The target is an ATPase from the Bacillus cereus group. Its binding site combines an exposed strand edge with a neighbouring hydrophobic patch formed by helices.

Target sequence: MFPEEEDFHNVGVVMNKKSEHIISENMQLHFLEIPKVIREWQEDRMDPWDDILARWLLLFPAYEDEKLTTILEGIAMEKDPVLKKAIEDWERLSSDKDFLRLYEAREKAIKDRISEIETAEEKAAKKAEEETRIATKIEIIHNLIKMGLPIEQIAKAADLSVEEVNEILQK

Starting minibinder, 68 residues: SPLPRIDYSEMITQRVPAEDDPDAIDVRVLSVEGGGEGISPAQRARLTRMPAPILERIGELVAERLRR

Co-folded model of the target and the binder:
């Protein structure tokens, strides 16, 4: 997100765009960039034993890294009982068949809702494209009339009947 | 074996403090993809599956970091 910032934690505040004065610090967006936390750990620039926030953020990529999982479980066992409980609870929840059924039901409902949105967007796009095509044909017909072309040639060029061209020209 | 997968985003929003609890901070993880890609409706819906205790703890740690 912030490729020129070294820190994984960046804070957005509400600011007046023209004056660049901060309007309110009570409305903040916090950006925690997991890839930067991973990179710091991989490059030995951060030790999850010492950095509590980074430690908890490393839970997110741990599913694909057994070395990281072992480290985090070791910290949970030795010095972070809150982390230990969170891992145990999440492992229990993730293996719970009722939770999996609820999750699958939510996934289906979400997919169905996304499909409905995409269908509506497709219909709107096709309608807008058709309206643009019609408007373009009308403009072409008016220009060809100004050039003095016979109406039969105009109809052929616009892929319309002579009657349809006459209807457009009424306005 | 590896820890269970947590669906997440790379962006977390802090909730504006409520009038009855001005010190409350709510941290939400949002995916912020480089190259200008936005979060799809499907990705937003997946964020609701994140374990609340983990997100709550991260919010607490963010708040502690701000006060230092």
């Amino acid at each position: 997100m912030f490729p020129e910032e070294e820190d994984f934690h960046n804070v957005g505040v509400v600011m007046n765009k023209k004056s660049e004065h901060i309007i309110s610090e009570n409305m903040q967006l916090h950006f925690l960039e997991i890839p930067k936390v991973i990179r710091e750990w991989q490059e030995d620039r951060m030790d999850p034993w010492d950095d509590i926030l980074a430690r908890w953020l490393l839970l997110f990529p741990a599913y694909e890294d057994e070395k990281l999982t072992t480290i985090l479980e070791g910290i949970a066992m030795e010095k972070d009982p809150v982390l230990k409980k969170a891992i145990e609870d999440w492992e229990r929840l993730s293996s719970d068949k009722d939770f999996l059924r609820l999750y699958e039901a939510r996934e289906k409902a979400i997919k169905d809702r996304i499909s409905e949105i995409e269908t509506a967007e497709e219909k709107a796009a096709k309608k807008a494209e058709e309206e643009t095509r019609i408007a373009t044909k009308i403009e072409i017909i008016h220009n060809l009339i100004k050039m003095g072309l016979p109406i039969e040639q105009i109809a052929k060029a616009a892929d319309l009947s002579v009657e349809e061209v006459n209807e457009i020209l009424q306005k | 074996s590896p820890l269970p997968r947590i669906d997440y985003s790379e962006m977390i929003t802090q909730r504006v403090p409520a009038e009855d609890d001005p010190d409350a901070i709510d941290v939400r993880v949002l995916s912020v993809e480089g190259g200008g890609e936005g979060i799809s409706p499907a990705q937003r819906a997946r964020l609701t599956r994140m374990p609340a205790p983990i997100l709550e703890r991260i919010g607490e740690l963010v708040a502690e970091r701000l006060r230092r």

All structures and binding outcomes here are computed, not measured. Mutations always belong to the binder.

Q: Would valine 32 to leucine with alanine 45 to serine be considered affinity-maturing?

A: No, predicted affinity stays flat, and the starting design is kept. In a shifted pose, the longer leucine reaches target Leu32 and Phe60, without evident benefit. Position 45 makes no lasting contact either way.

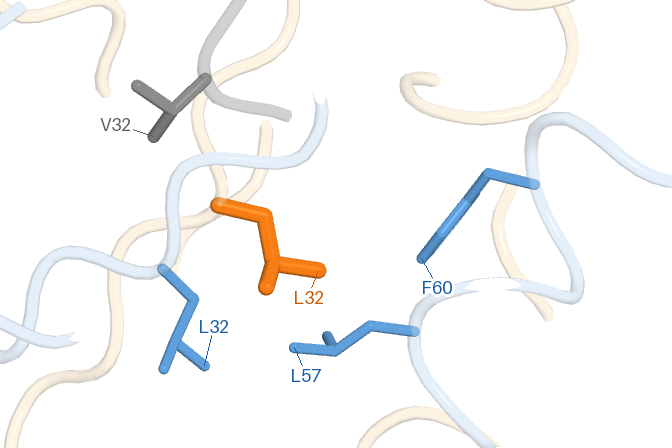
Valine 32 to leucine, with the old side chain gray, the new one orange, and target Leu32, Leu57 and Phe60 blue. Throughout, dashed lines are the polar contacts of just the one model drawn; only those that persist from model to model count as bonds in the text.

Q: Are serine 9 to valine and proline 51 to tyrosine likely to make the binder stickier?

A: Yes, it is predicted to be far stickier, and becomes the best design so far. Where serine had no stable contact, Val9 forms a backbone hydrogen bond with target Leu32 and packs against target Leu32 and Phe60. The pose shifts, and binder Asp7 pairs with the backbone of target Ile34. Position 51 trades target Trp90 for Phe60 and Leu93. Valine suits strands and hydrophobic surfaces, so better strand pairing is a plausible cause, though the mutations share the credit.

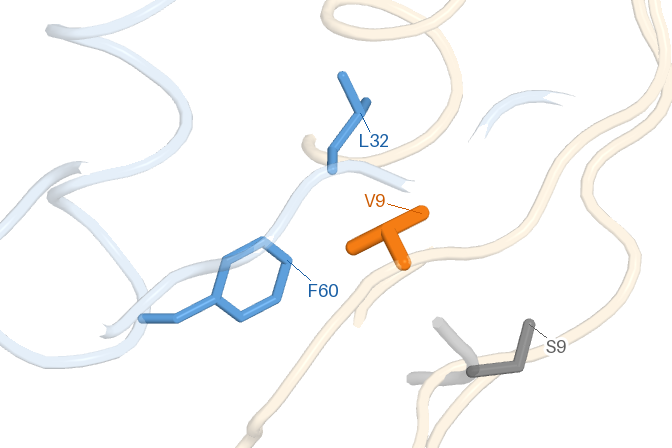
Serine 9 to valine, beside target Leu32 and Phe60.

Q: Do methionine 11 to leucine and methionine 50 to aspartate leave the target bound more firmly than the best design so far does?

A: No, about as firmly in the prediction, so neither is kept. Leu11 preserves the backbone bond to target His30 but loses target Leu32. Asp50 retains target Phe99 while giving up Leu93 and Asp96, suggesting those contacts are dispensable.

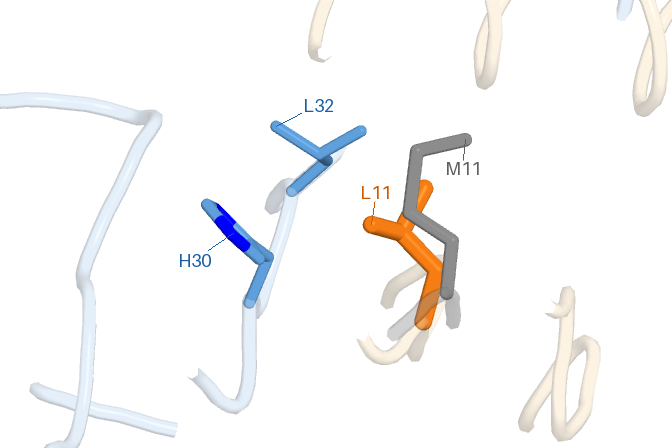
Methionine 11 to leucine, beside target His30 and Leu32.

Q: Do tyrosine 8 to glutamate, valine 9 to serine, isoleucine 58 to lysine and leucine 61 to phenylalanine favour or disfavour binding?

A: They strongly disfavour predicted binding and are dropped. No reliable pose emerges, so the new contacts are unknown. Previously, Tyr8 and Val9 lay along the target strand, while Ile58 and Leu61 covered the patch around target Trp56. Putting charged or polar groups on these oily surfaces is probably costly, but no single mutation can be blamed.

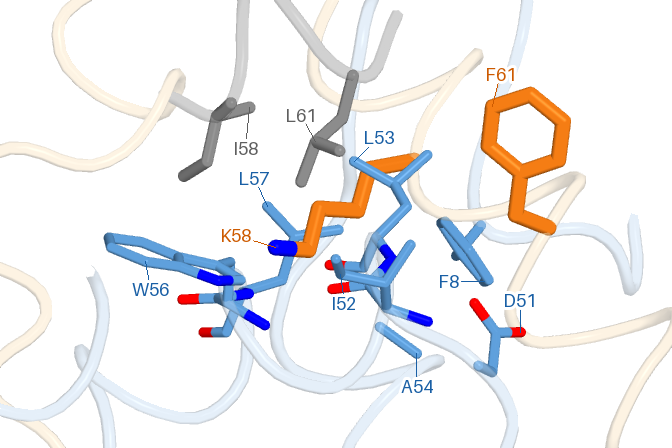
Isoleucine 58 to lysine and leucine 61 to phenylalanine, laid onto the earlier pose near target Leu53, Trp56 and Leu57.

Q: Should I worry that aspartate 7 to methionine and valine 9 to aspartate might wreck binding?

A: Yes, binding is predicted to worsen greatly, and both are discarded. The backbone bonds to target Ile34 and Leu32 disappear as the pose shifts. Met7 moves to target Arg106, and Asp9 only grazes target Ile34. Aspartate, charged and a poor strand former, probably cannot fill valine's hydrophobic seat.

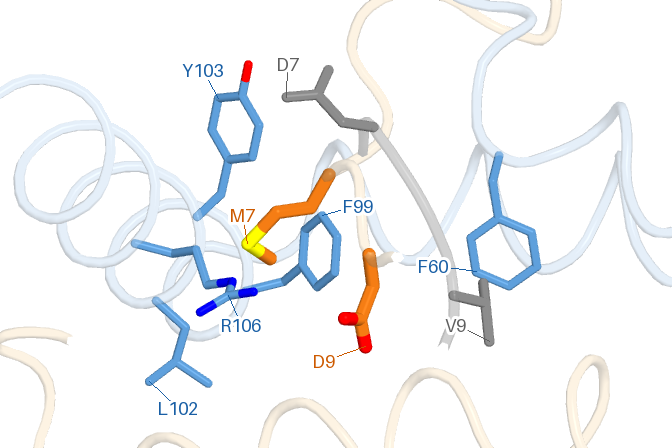
Valine 9 to aspartate and aspartate 7 to methionine, with target Phe60, Phe99 and Arg106.

Q: Would proline 4 to tyrosine with tyrosine 51 to isoleucine mature affinity?

A: Yes, predicted affinity rises, making this the best design so far. Tyr4 keeps proline's contact with target Phe99 and adds Trp90. Ile51 holds target Phe60 and exchanges Leu93 for Trp90. Fuller coverage of that tryptophan may outweigh some packing lost along the binder's strand.

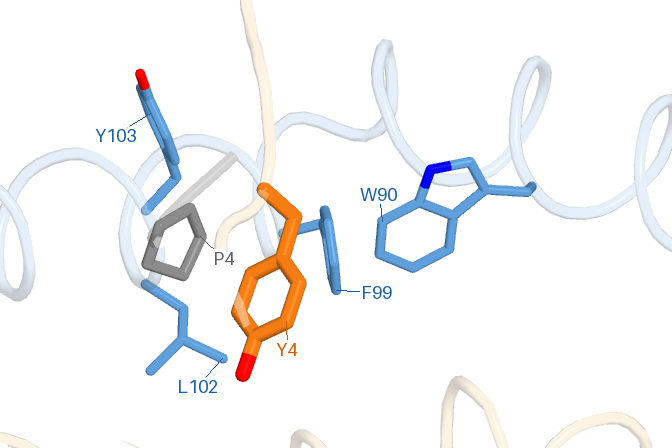
Proline 4 to tyrosine, near target Trp90 and Phe99.

Q: Are leucine 3 to aspartate, tyrosine 4 to leucine, methionine 11 to leucine and arginine 15 to aspartate likely to make the binder stickier?

A: No, it is predicted to be less sticky, so none is kept. Asp3 swaps packing against target Tyr63 for a salt bridge to Lys97. Leu4 leaves target Trp90 and Phe99 for Tyr63, Ser94 and Leu100. Positions 11 and 15 keep their contacts, so lost aromatic packing in the loop is a plausible explanation.

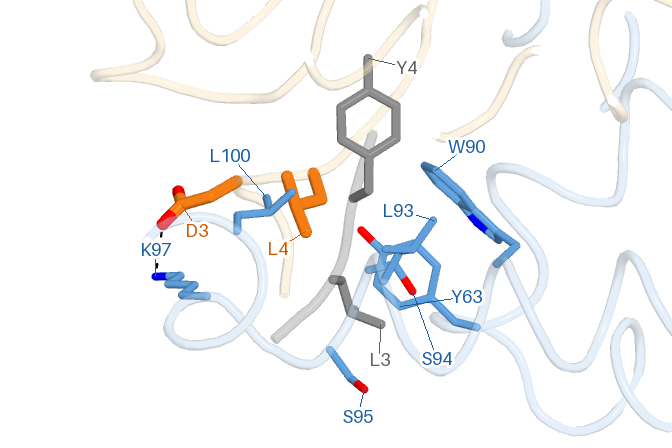
Tyrosine 4 to leucine and leucine 3 to aspartate, near target Tyr63, Trp90 and Lys97.

Q: Do isoleucine 12 to tryptophan, glycine 34 to valine, leucine 47 to glutamine and isoleucine 51 to tyrosine leave the target held more firmly?

A: Yes, more firmly as modelled, and this variant becomes the best design so far. Trp12 lies against target Met27, Gln28 and Leu29, which isoleucine only brushed. Val34 newly reaches target Phe60, Gln47 releases target Phe99 and Leu102, and Tyr51 keeps isoleucine's partners. In the shifted pose, Val9 gains target Leu57 and Phe60, while Tyr4 loses target Trp90. The added hydrophobic packing probably helps, though no mutation is tested alone.

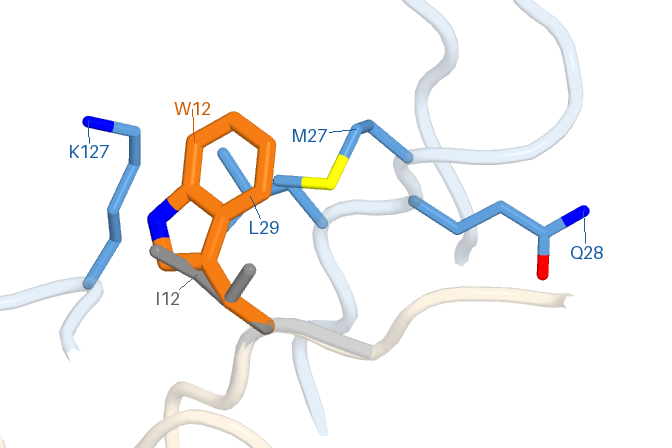
Isoleucine 12 to tryptophan, beside target Met27, Gln28 and Leu29.

Q: Do arginine 5 to proline and arginine 49 to threonine favour or disfavour binding?

A: Neither, by prediction, and they are set aside. Position 5 has no lasting contact before or after. Thr49 loses the salt bridge to target Glu107, which may be worth little because water competes for surface charges.

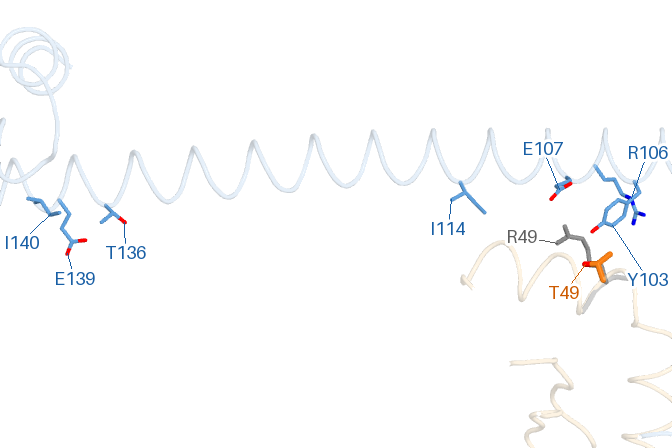
Arginine 49 to threonine, near target Tyr103, Arg106 and Glu107.

Q: I'm worried methionine 11 to leucine and glutamine 14 to leucine might wreck binding. Should I be?

A: Yes, binding is predicted to worsen, so both are dropped. Leu11 keeps its backbone bond but packs against target Leu32 instead of His30. Position 14 still touches target Met27, although binder Leu30 loses that contact as the pose shifts. Since Leu11 was tolerated in an earlier variant, Leu14 or the combination may be responsible.

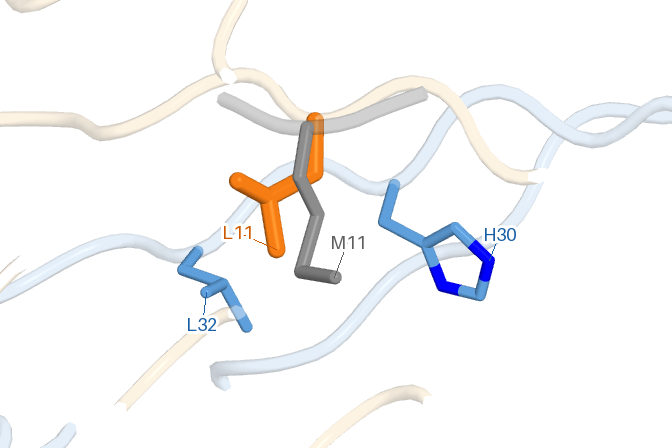
Methionine 11 to leucine, with target His30 and Leu32.

Q: Do leucine 3 to arginine, tryptophan 12 to tyrosine, glutamate 33 to glutamine and isoleucine 54 to methionine render the binder less effective?

A: No, it is predicted to be about equally effective, and none is adopted. Arg3 gains target Tyr63 and a hydrogen bond to Ser94, while Tyr12 retains only target Leu29, so gains and losses may cancel. Met54 covers target Trp56, Leu59 and Phe60 as isoleucine did, and position 33 stays unengaged.

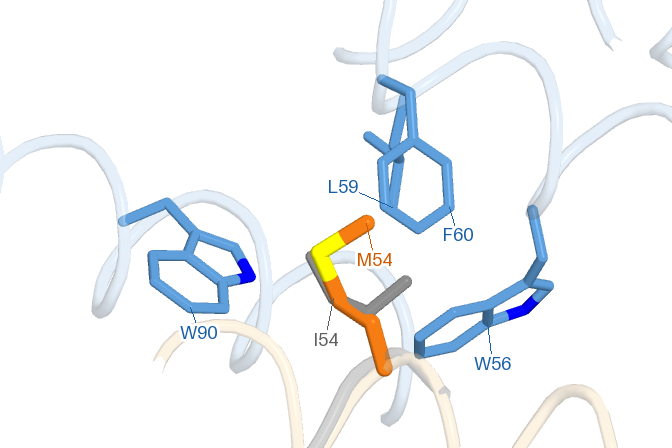
Isoleucine 54 to methionine, near target Trp56, Leu59 and Phe60.

Q: Would tyrosine 51 to threonine with leucine 61 to valine count as affinity-maturing?

A: No, computed affinity stays flat, and neither is kept. Despite a shifted pose, Thr51 still meets target Phe60 and Trp90. Val61 loses target Trp56 but holds Ile52 and Leu53, so smaller side chains apparently suffice.

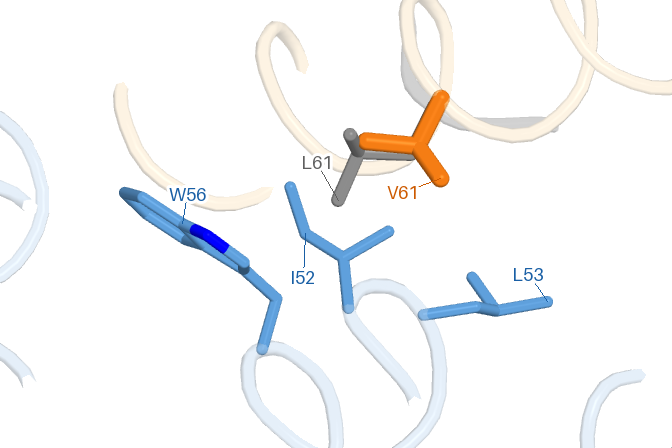
Leucine 61 to valine, beside target Ile52, Leu53 and Trp56.

Q: Are arginine 15 to serine and arginine 57 to isoleucine likely to make the binder stickier?

A: No, predicted binding is essentially unchanged, and both are left behind. The pose shifts, but Ser15 keeps the backbone bond to target Asn26, which needs no long side chain. Ile57 takes over arginine's packing against target Trp56, suggesting the charge is unnecessary.

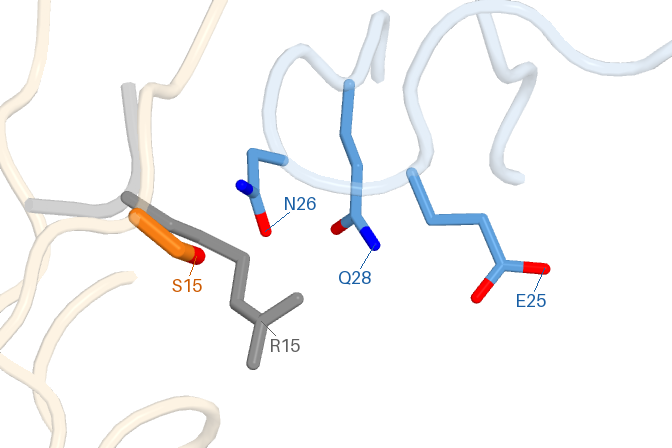
Arginine 15 to serine, near target Glu25, Asn26 and Gln28.

Q: Do glutamate 56 to alanine and leucine 66 to isoleucine favour or disfavour binding?

A: They are predicted to do neither and are not retained. Although the pose moves, binder position 56 remains out of steady contact, and Ile66 rests against target His30 as the similar leucine did.

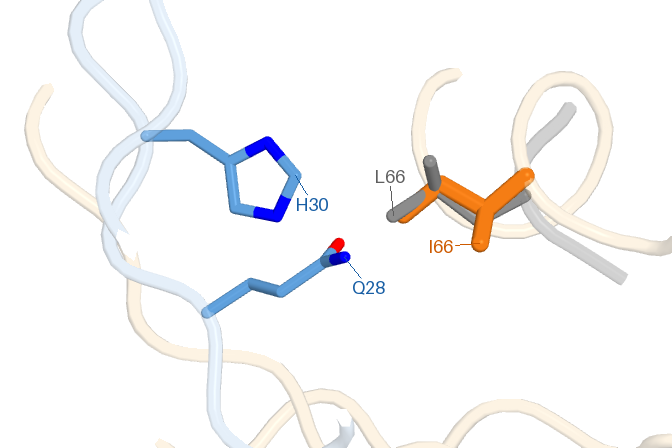
Leucine 66 to isoleucine, beside target Gln28 and His30.

Q: Should I worry about glutamate 33 to glycine and arginine 49 to glutamate?

A: No, they seem to leave predicted binding alone, and neither is carried forward. Position 33 still has no stable partner. Reversing the charge at 49 removes the bridge to target Glu107 in a shifted pose, again suggesting that pairing contributes little.

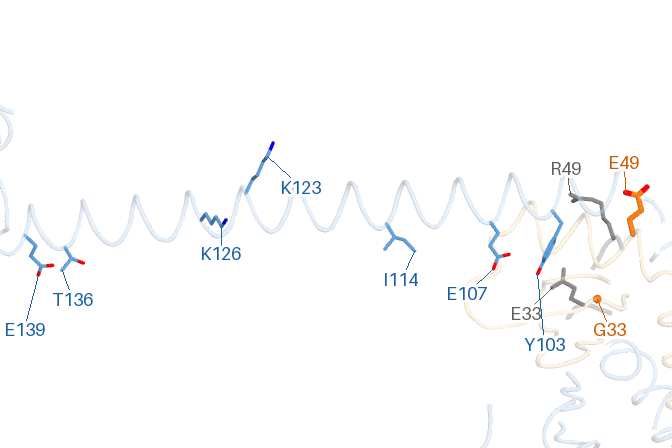
Arginine 49 to glutamate and glutamate 33 to glycine, with target Tyr103 and Glu107.

Q: Do tryptophan 12 to methionine and threonine 13 to leucine render the binder less effective?

A: No, it is about equally effective as modelled, and neither is kept. The pose shifts, with Met12 retaining only target Met27. Leu13 loses a hydrogen bond to target His30 but still packs there and pairs with the backbone of target Gln28. Strand pairing may matter more than these side chains.

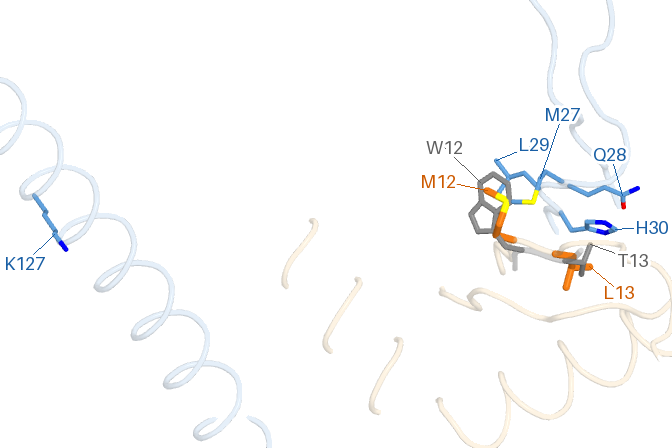
Tryptophan 12 to methionine and threonine 13 to leucine, along target Met27 through His30.

Q: Would aspartate 23 to glycine with leucine 66 to alanine mature affinity?

A: No, predicted affinity stays level, and both are set aside. Loop position 23 has no steady contact either way. Ala66 no longer reaches target His30, but binder Val62 picks up that contact, perhaps compensating. Binder Arg65 also loses its salt bridge to target Asp51.

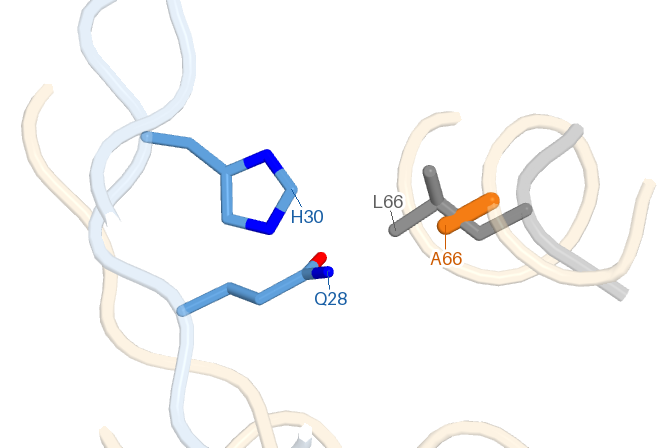
Leucine 66 to alanine, near target Gln28 and His30.

Q: Do arginine 57 to proline and isoleucine 58 to leucine leave the target bound more firmly?

A: No, about as firmly by prediction, so neither is adopted. Both positions still touch target Trp56, but Leu58 loses target Leu57 and Phe60. Proline also usually strains a helix. New packing elsewhere, against target Ile34 and Leu93, may compensate, though the contacts do not fully explain this tolerance.

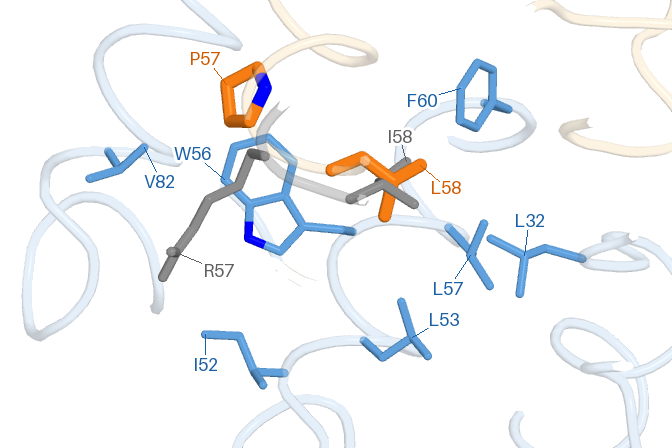
Isoleucine 58 to leucine and arginine 57 to proline, near target Trp56, Leu57 and Phe60.

The best design overall, predicted to bind far better than the start, carries proline 4 to tyrosine, serine 9 to valine, isoleucine 12 to tryptophan, glycine 34 to valine, leucine 47 to glutamine and proline 51 to tyrosine.

Final sequence: SPLYRIDYVEMWTQRVPAEDDPDAIDVRVLSVEVGGEGISPAQRARQTRMYAPILERIGELVAERLRR

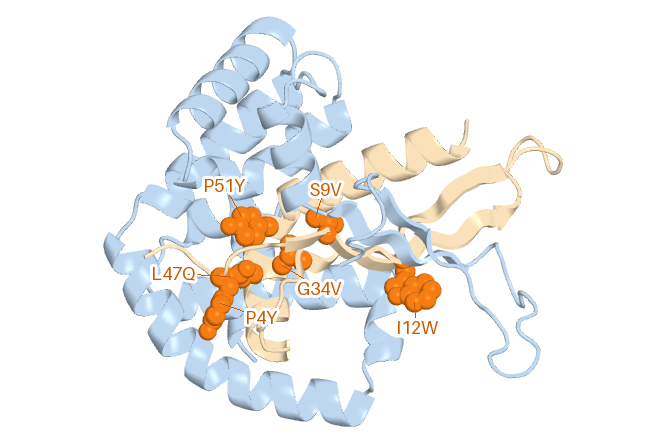
The final complex, with the target pale blue, the binder pale orange and side chains that differ from the start as orange spheres.

The predictions favour a binder whose residues 7 to 15 pair as a strand with target Asn26 to Ile34. They prefer a hydrophobic strand former such as valine at 9, and accept tryptophan, tyrosine or methionine at 12. Nonpolar surfaces at binder positions 34, 51, 54, 58 and 61 cover the patch around target Leu53, Trp56, Phe60 and Trp90, with some latitude in size along the helix. The salt bridges from binder positions 49 and 65 appear optional. The changes to avoid, each seen only in combination, are polar or charged residues at 9, charge at 8 or 58, leucines at both 11 and 14, and loop mutations at 3 and 4 that give up aromatic packing.